Antibody design against an archaeal dephospho-CoA kinase

The antibody Fv covers a short helix, the polar loop after it and a neighbouring hydrophobic patch on the GTP-dependent dephospho-CoA kinase of a Nitrososphaerales archaeon. All structures and outcomes here are predictions from a structural model, plausible but untested by experiment.

Target sequence: MCQSKSLREKDVTKHEYVLTDELRRFLKEPLGLLIPNDRLTYEEIISHINESKMIITVGDATTERLIRLGITPSIQIVDGREMRIKRDLPVSKIKAQVRVSNPAGQISKEALMMLSSAIRAEKPFRLIVDGEEDLLSLPSVALFPNGTSVLYGQPKKGIVIVKVNRDSRRTVISLLSRMVKRD

Starting Fv: VH: EVQLVESGGGLVKPGGSLRLSCAASGFTFSDSNMHWVRQAPGKGLEWVSSISSDGSSTYYADSVKGRFTISRDNSGNSLFLQMNSLRVEDTAVYYCARYGEIDFSANGDSDEVNWGQGTLVTVSS VL: QSVLTQTPSASGTPGQRVTISCSGSRSEFRAYIIYWFQQFPGAAPQLLIYRARFRASGVPARFSGSKSDTSASLAISGLRSEDEAHYYCAALHLKTGRLVFGGGTKVTVL

Co-folded model of the target and the binder:
Amino acid sequence: MCQSKSLREKDVTKHEYVLTDELRRFLKEPLGLLIPNDRLTYEEIISHINESKMIITVGDATTERLIRLGITPSIQIVDGREMRIKRDLPVSKIKAQVRVSNPAGQISKEALMMLSSAIRAEKPFRLIVDGEEDLLSLPSVALFPNGTSVLYGQPKKGIVIVKVNRDSRRTVISLLSRMVKRD
Amino acid sequence: EVQLVESGGGLVKPGGSLRLSCAASGFTFSDSNMHWVRQAPGKGLEWVSSISSDGSSTYYADSVKGRFTISRDNSGNSLFLQMNSLRVEDTAVYYCARYGEIDFSANGDSDEVNWGQGTLVTVSS
Amino acid sequence: QSVLTQTPSASGTPGQRVTISCSGSRSEFRAYIIYWFQQFPGAAPQLLIYRARFRASGVPARFSGSKSDTSASLAISGLRSEDEAHYYCAALHLKTGRLVFGGGTKVTVL
């Protein structure tokens, strides 16, 4: 039986994903617009996101930077170890918060299910990751509606902005399909 | 029930001084940036000054810089505008305002924006 | 201090569509947050539209906003007598809280 090699959008949450060494090297390139650290100003950030319907931040530093600018992200994917301002962000402003496990180099089924459920949850929504959150930028692009912007840090380089659209979604689903999948 | 209530307006001669106050309630005042906006009779709106939530940063329109001082008392939930060296062109209704926080919540109805009802300052000889 | 250029007046009969324009420099529109305020005579301004196109809480769906790199538009579809007011666009510099206002548009319902 010759079976499909492509991953359907509706099937993204049906697997756990494990990153390969080949894809690890590929993912060193930004998935969207890189704003380098030396041009990383509020003007540059705002100009790219001010008409987005939703903002997803991945990583403590990226989340903290937006909050310090007076911007509350819709979805905040963090591990909590680098949040220097966590006491200055009153808990009453977060409408929903869940904790999930996500091992390094993986996209766990638990994280995928919670991220999918966050689409319709009350916002601001915070996903607290026990483990590593950085790969969760991929399912954020795959699962969230068009008009969403996903922001993540590129170590030592700056912040990447991925606008969710047909092309960026297709690219991410292709990347997920090339990972090792587990049921 | 956010309320912003201005006071301290009145009639003053050119060169005089007034101190405006704004009493805030219905929100966490110490978490919000605060602003003064004015409107001359029959004219449009004009930004005057802003102060950060902790009071560490202040900003002024060029037309008032050096003459007006914005301040706040977070324990008393109050915003102030000290106006010195007043000119006829400073005649306006002065509004206390709260804005400048952006909420990308899908359920959020709006970014928080609130205005007081204003206090009239008349500068006339 | 700069002022956004706004249509000074607009009018329509009940049920018509009225469009108000607001223009400024690219720097005032590309990286600034655009508000629209409604102001009735003798009252404080009230938020109508934030971030150029999103309605504030309780604002009817007949109000809509849009923008480009140098201009913003407010449209009122199904005009009603209660919409007679002054309308102001404003460009917010988020970091400093500076608002650059338009000159205002008086909307008259005929």

HC and LC mark the antibody's heavy and light chains, and residues without either prefix are the target's. Numbering runs sequentially along each chain.

At the start, HC Phe104 in CDR-H3 rests against Ser52, Ile55 and Ile71, while the LC loops cover Tyr42, Glu43, Ser47 and Asn50. This Fv is the first working design, the best so far, on which each new design is built and against which it is judged.

1. Which way does predicted binding move with HC F104I, S105T and N107T? Downward, with no reliable pose. HC Phe104 loses the ring that meets Ile55 and Ile71, and HC Ser105, which hydrogen-bonds to the Lys123 backbone, becomes branched. Either could disturb the fit, as could altering HC Asn107, though it only grazes the target.

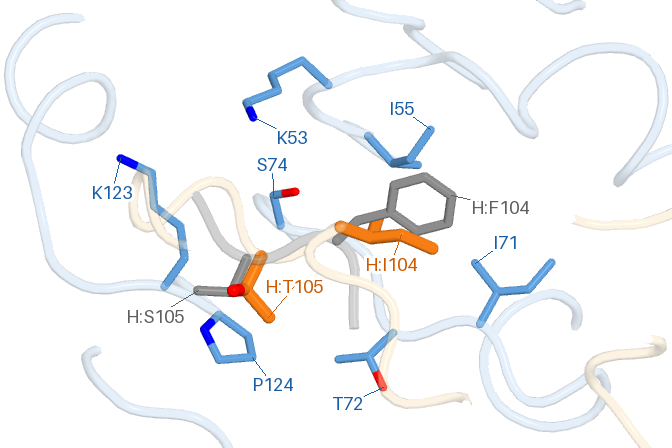
HC F104I and S105T near Ile55, Ile71 and Lys123, with old side chains in gray, new ones in orange and target residues in blue. The close-ups each come from a single predicted structure, whose polar contacts are dashed; the description keeps to bonds found in a majority of the models.

2. Is LC R51E a predicted upgrade? No, it is a downgrade, and the pose becomes uncertain. LC Arg51 only brushes Asn50 and Ser52, but these flank Glu51, so an acid here plausibly meets repulsion.

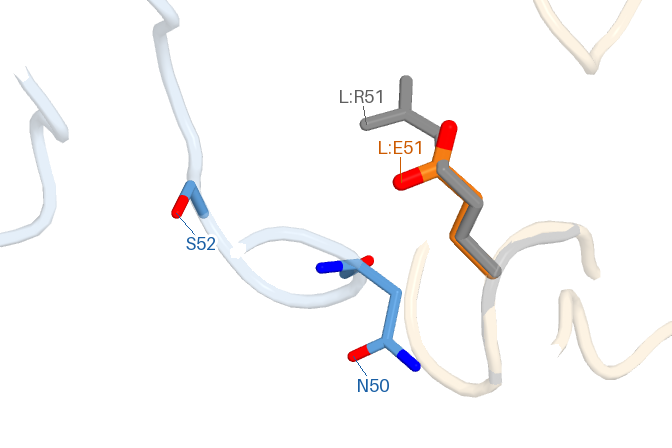
LC R51E beside Asn50 and Ser52, with the variant overlaid on the earlier pose.

3. Is the design with HC F104N and LC A31W and K95M predicted to bind better? No, worse, and the model cannot place it confidently. A polar amide replaces the ring on the hydrophobic patch, a bulky indole replaces the methyl against Glu43, and the side chain on Tyr42 loses its charge. Their effects cannot be separated.

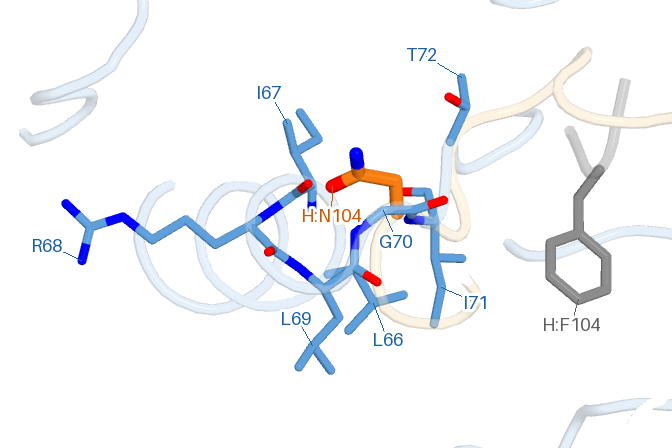
HC F104N near Ile71 and Thr72, with the variant overlaid on the earlier pose.

4. Should we keep or cut HC D103V with LC A56P, H93N and L94V? Predicted binding is about flat, so the working design stays. HC Val103 gains packing on Thr72 and Pro124, but LC Asn93 gives up the histidine's contact with Tyr42. LC Val94 meets Tyr42 where leucine met Ile71, and LC Pro56 stays clear of the target. Gains and losses seem to cancel.

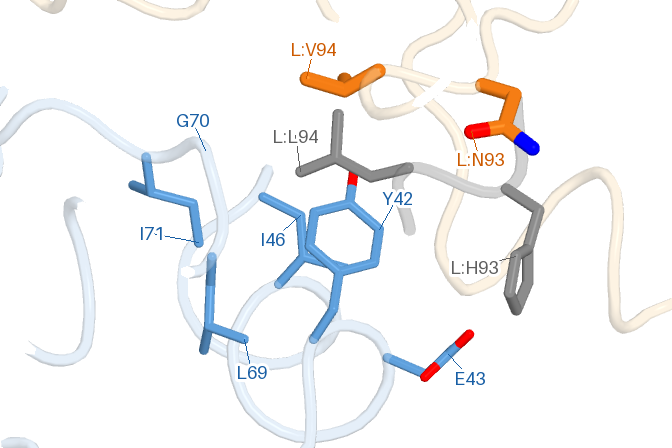
LC L94V and H93N near Tyr42 and Ile71.

5. Do HC I102L, D103G and N107L with LC R30Q do anything to predicted binding? Yes, they weaken it, leaving no dependable pose. HC Ile102 makes a backbone hydrogen bond with Thr72, and a glycine next door may loosen that stretch. The arginine lying against Ser47 is also shortened, so the cause remains open.

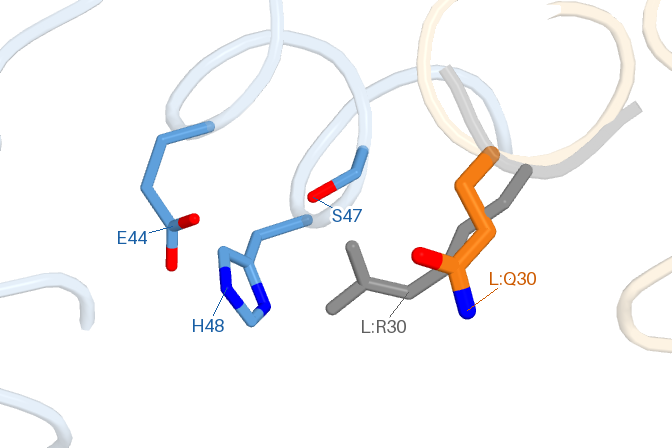
LC R30Q near Glu44, Ser47 and His48.

6. Where do HC I102E, F104L and S105T with LC F54P take predicted binding? Downward, without a settled pose. The rings against Ile55 and Lys53 both go, and a charge arrives near Thr72. Leucine preserves hydrophobicity at HC 104, but its accompanying replacements prevent a fair test.

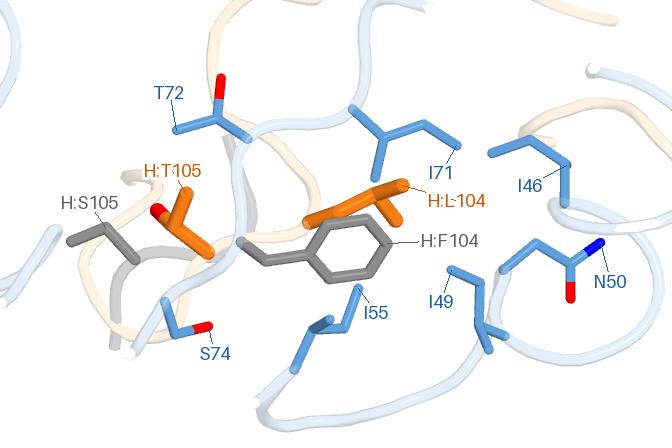
HC F104L and S105T near Ile55, Ile71 and Ser74.

7. Are HC F104R and N107L with LC F29G and R30Y a predicted upgrade? No, a downgrade, with no trustworthy placement. Arginine should suit the isoleucine patch poorly. Removing LC Phe29, which scarcely reaches Asn50, may also unsettle the loop that holds LC 30 against Ser47.

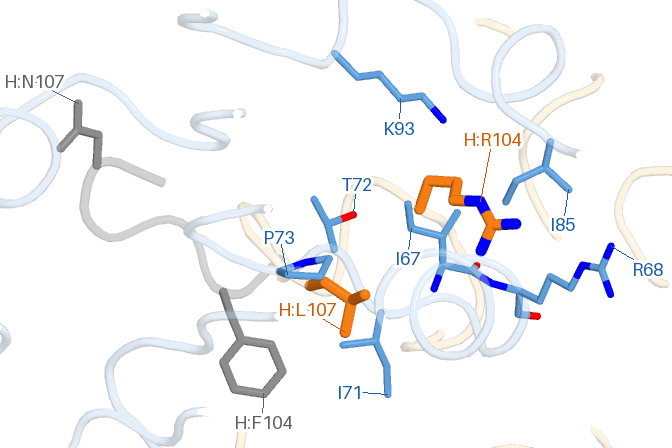
HC F104R and N107L near Ile71, Thr72 and Lys93, with the variant overlaid on the earlier pose.

8. Is the HC D103P design predicted to be the better binder? Yes, by a wide margin, and it becomes the working design. Proline, like aspartate, only skims Thr72, so direct contact does not explain the gain. It may instead stiffen CDR-H3 in a useful shape. The pose shifts: HC Asp31 forms a salt bridge with target Lys95, and LC Lys95 gains a backbone hydrogen bond with Tyr42. HC Ile102 releases Thr72, and HC Phe104 leaves Ile71 and Ser74.

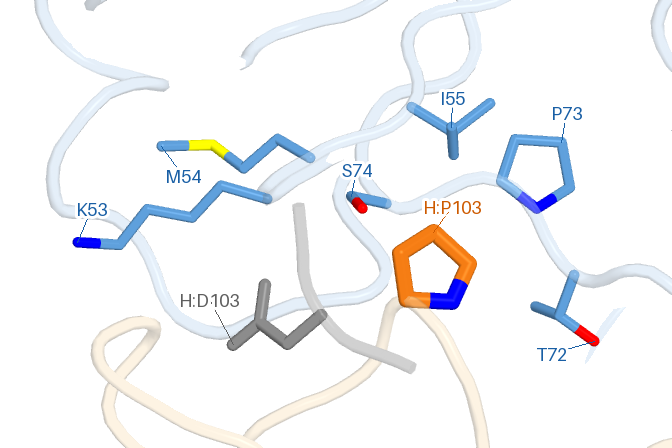
HC D103P near Thr72, Pro73 and Ser74, with the earlier binder overlaid on the variant's pose.

9. What is the call on HC E101R with LC A31S, I33A and L94Y? Keep them, since predicted binding improves, and this is now the working design. LC Ser31 retains the contact with Glu43 and adds packing and a backbone hydrogen bond with Tyr42. LC Tyr94 keeps leucine's backbone bond while packing against Tyr42 and Ile71. LC Ala33 gives up Asn50, and HC Arg101 just grazes Ile71. As the pose shifts, salt bridges to Glu44 and target Lys95 disappear, but LC Arg51 bonds to the Asn50 backbone. A closer fit around Tyr42 probably helps, though no replacement is tested alone.

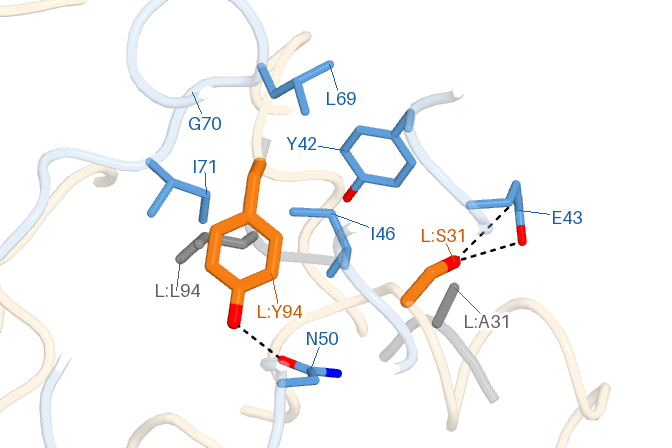
LC A31S and L94Y near Tyr42, Glu43 and Ile71.

10. Do HC D54Y and S105D with LC K95R affect predicted binding? Yes, they strengthen it, and all three enter the working design. HC Asp54 had no lasting contact, whereas tyrosine lies across Arg87, Asp88 and Pro90, and nearby HC Ser56 now hydrogen-bonds to Asp88. HC Asp105 lightly touches Lys53 and Lys123, whose charges may suit it. LC Arg95 preserves lysine's contacts with Tyr42 and Leu69. The added CDR-H2 patch is the likeliest source of the gain.

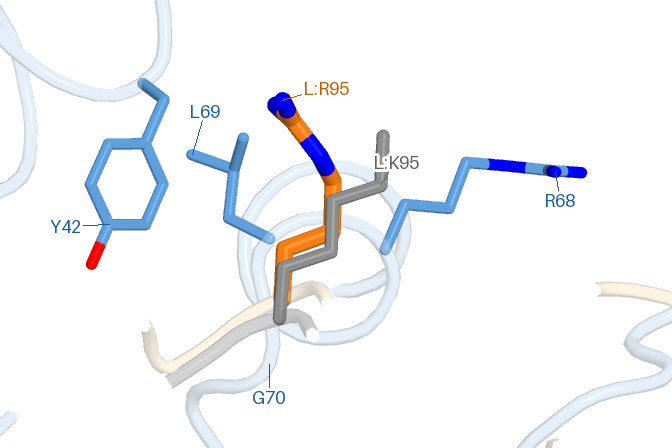
LC K95R near Tyr42, Arg68 and Leu69.

11. Which way does predicted binding go with HC S53L and Y99D plus LC R30K? Sharply downward. LC Lys30 keeps arginine's contacts with Ser47 and Asn50, HC Leu53 brushes Val91 instead of Asp88, and HC 99 has no steady contact in either form. HC Asp31 loses its packing on Lys93, but the contacts explain little of so large a drop.

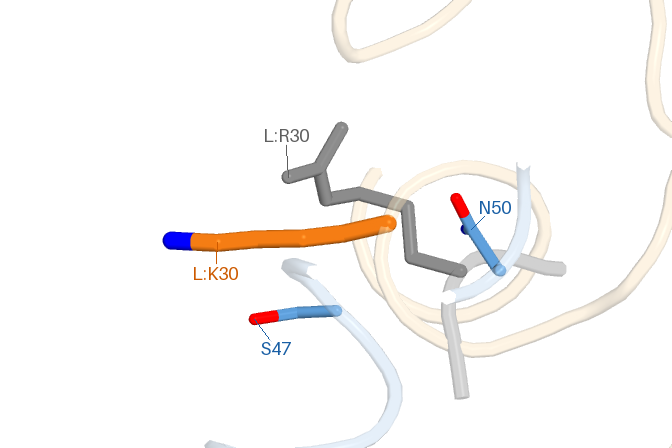
LC R30K beside Ser47 and Asn50.

12. Is HC Y54R a predicted upgrade? No, it is a large downgrade. Arginine packs on Asp88 and makes a backbone hydrogen bond there, but lacks tyrosine's contacts with Arg87 and Pro90. Farther away, LC Ser31 loses its bond to Tyr42. This single replacement suggests that the broad ring suits the patch better than a flexible, charged chain.

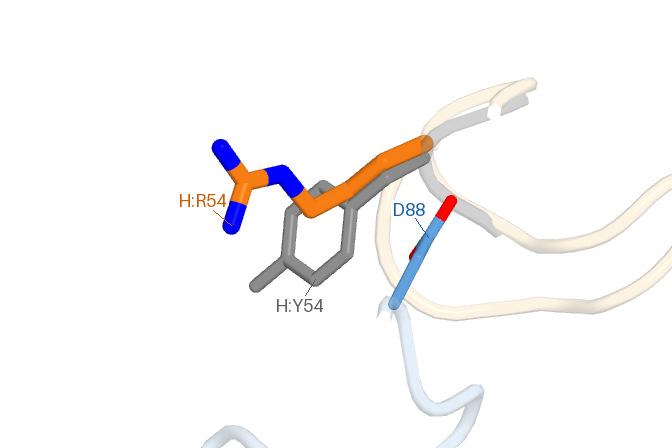
HC Y54R beside Asp88, with the earlier binder overlaid on the variant's pose.

13. Is the design with HC G55D and D109P plus LC R30K predicted to bind better? No, much worse. LC Lys30 keeps the Asn50 bond but loses Ser47. Neither HC position touches the target steadily, yet HC Ser56 releases Asp88, perhaps because the new aspartate reshapes the CDR-H2 turn or repels that acid.

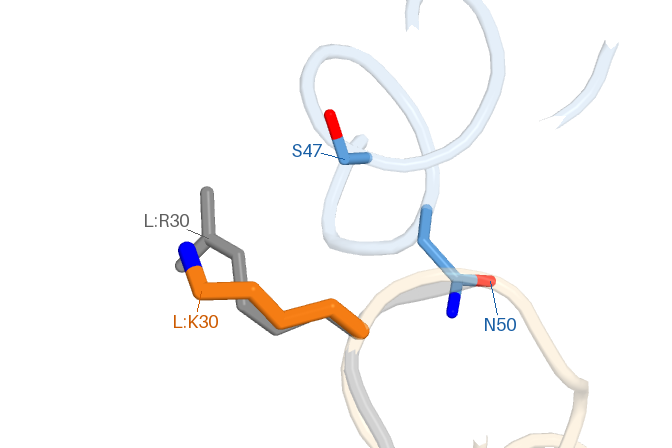
LC R30K near Ser47 and Asn50.

14. Do we keep or cut HC D105S and N107L with LC S31G and R95K? Cut them, as predicted binding worsens greatly and no convincing pose remains. Glycine removes a side chain nestled against Tyr42, Glu43 and Ile46. HC 105 and LC 95 revert to their starting residues, and HC 107 turns hydrophobic near Lys123. The loss cannot be assigned to any one of these.

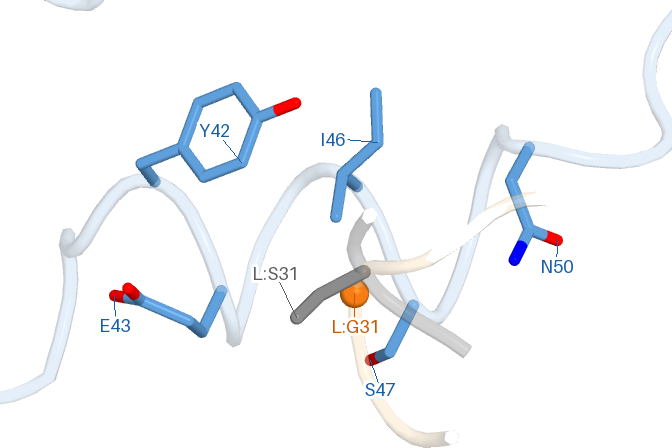
LC S31G near Tyr42, Glu43 and Ile46.

15. Do HC D31E and R101F with LC R30L and Y32L alter predicted binding? Yes, they weaken it severely, and the placement is unreliable. HC R101F removes a like charge near Lys93, which ought to help. However, the acid against Lys93 lengthens, and both LC replacements alter residues with backbone hydrogen bonds to Asn50, possibly distorting CDR-L1.

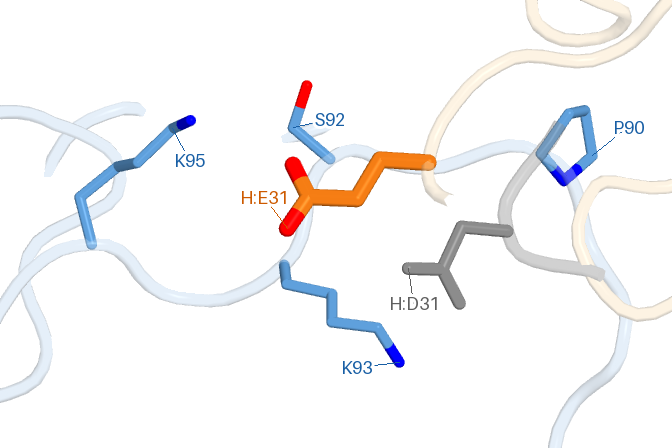
HC D31E near Pro90, Lys93 and Lys95 of the target.

16. Where does predicted binding head with HC S53G and Y54D plus LC Y94L and R95K? Steeply downward, in a shifted pose. HC Gly53 and Asp54 hold no steady contacts. LC Leu94 retains only packing on Asn50, where tyrosine also reached Tyr42, Ile46, Gly70 and Ile71, and LC Lys95 keeps Tyr42 but loses Leu69. Removing both tyrosines probably costs the most.

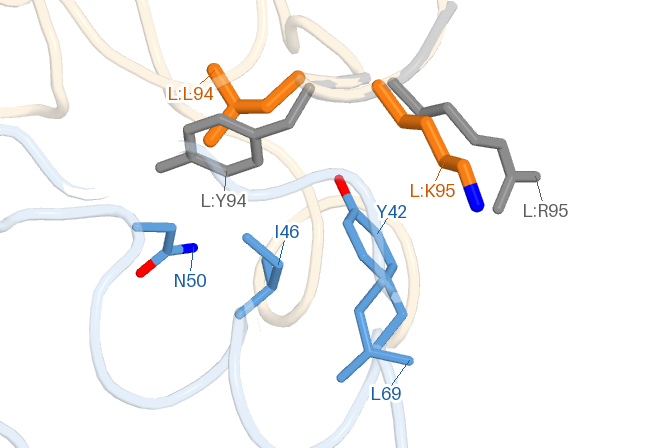
LC Y94L and R95K near Tyr42, Asn50 and Leu69, with the earlier binder overlaid on the variant's pose.

17. Is HC S52Y a predicted upgrade? No, a major downgrade. Serine hardly touches Asp88, whereas tyrosine packs on Pro90. The pose shifts, and despite new salt bridges, the hydrogen bonds from HC Ser56 to Asp88 and LC Ser31 to Tyr42 are lost. The ring seems too bulky for the existing fit.

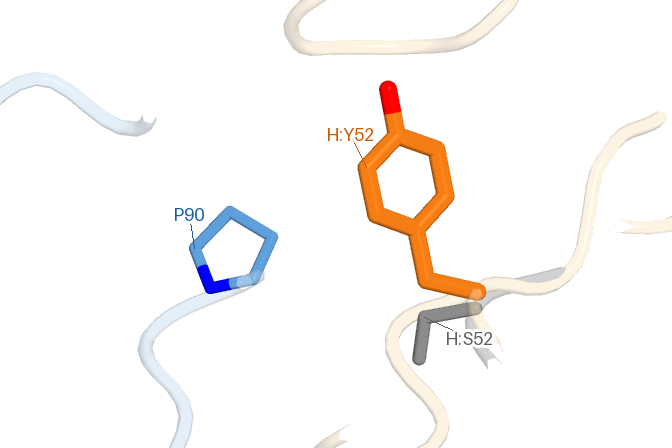
HC S52Y beside Pro90, with the earlier binder overlaid on the variant's pose.

The best overall is design 10, which has a confidently modelled interface and is predicted to bind far better than the start. It carries HC D54Y, E101R, D103P and S105D, and LC A31S, I33A, L94Y and K95R.

Final Fv: VH: EVQLVESGGGLVKPGGSLRLSCAASGFTFSDSNMHWVRQAPGKGLEWVSSISSYGSSTYYADSVKGRFTISRDNSGNSLFLQMNSLRVEDTAVYYCARYGRIPFDANGDSDEVNWGQGTLVTVSS VL: QSVLTQTPSASGTPGQRVTISCSGSRSEFRSYAIYWFQQFPGAAPQLLIYRARFRASGVPARFSGSKSDTSASLAISGLRSEDEAHYYCAALHYRTGRLVFGGGTKVTVL

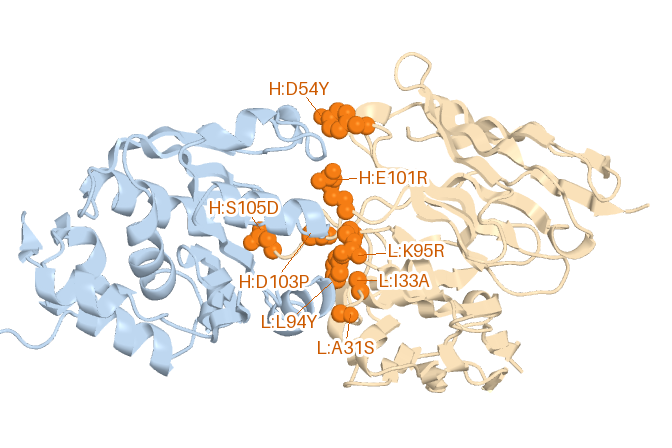
The whole final complex, with the target in pale blue, the binder in pale orange and side chains that differ from the start as orange spheres.

Against this target, the predictions favor aromatic rings on three patches: HC Tyr54 on Arg87, Asp88 and Pro90; HC Phe104 on Ser52, Ile55 and Ile71; and LC Tyr94 among Tyr42, Ile46, Asn50 and Ile71. Of these, only HC 54 is tested alone. They also favor proline at HC 103, small polar side chains at HC 56 and LC 31, and basic residues around the Glu51 loop, where LC Arg51 bonds to the backbone and LC Arg53 and Lys67 form salt bridges.

They disfavor an acid at LC 51, arginine at HC 54 and a bulky ring at HC 52. Every design replacing HC Phe104 or LC Arg30 also fares worse, though always alongside other replacements. Above all, they favor preserving the fit around Tyr42, Asn50 and Asp88 over adding an isolated contact that displaces it.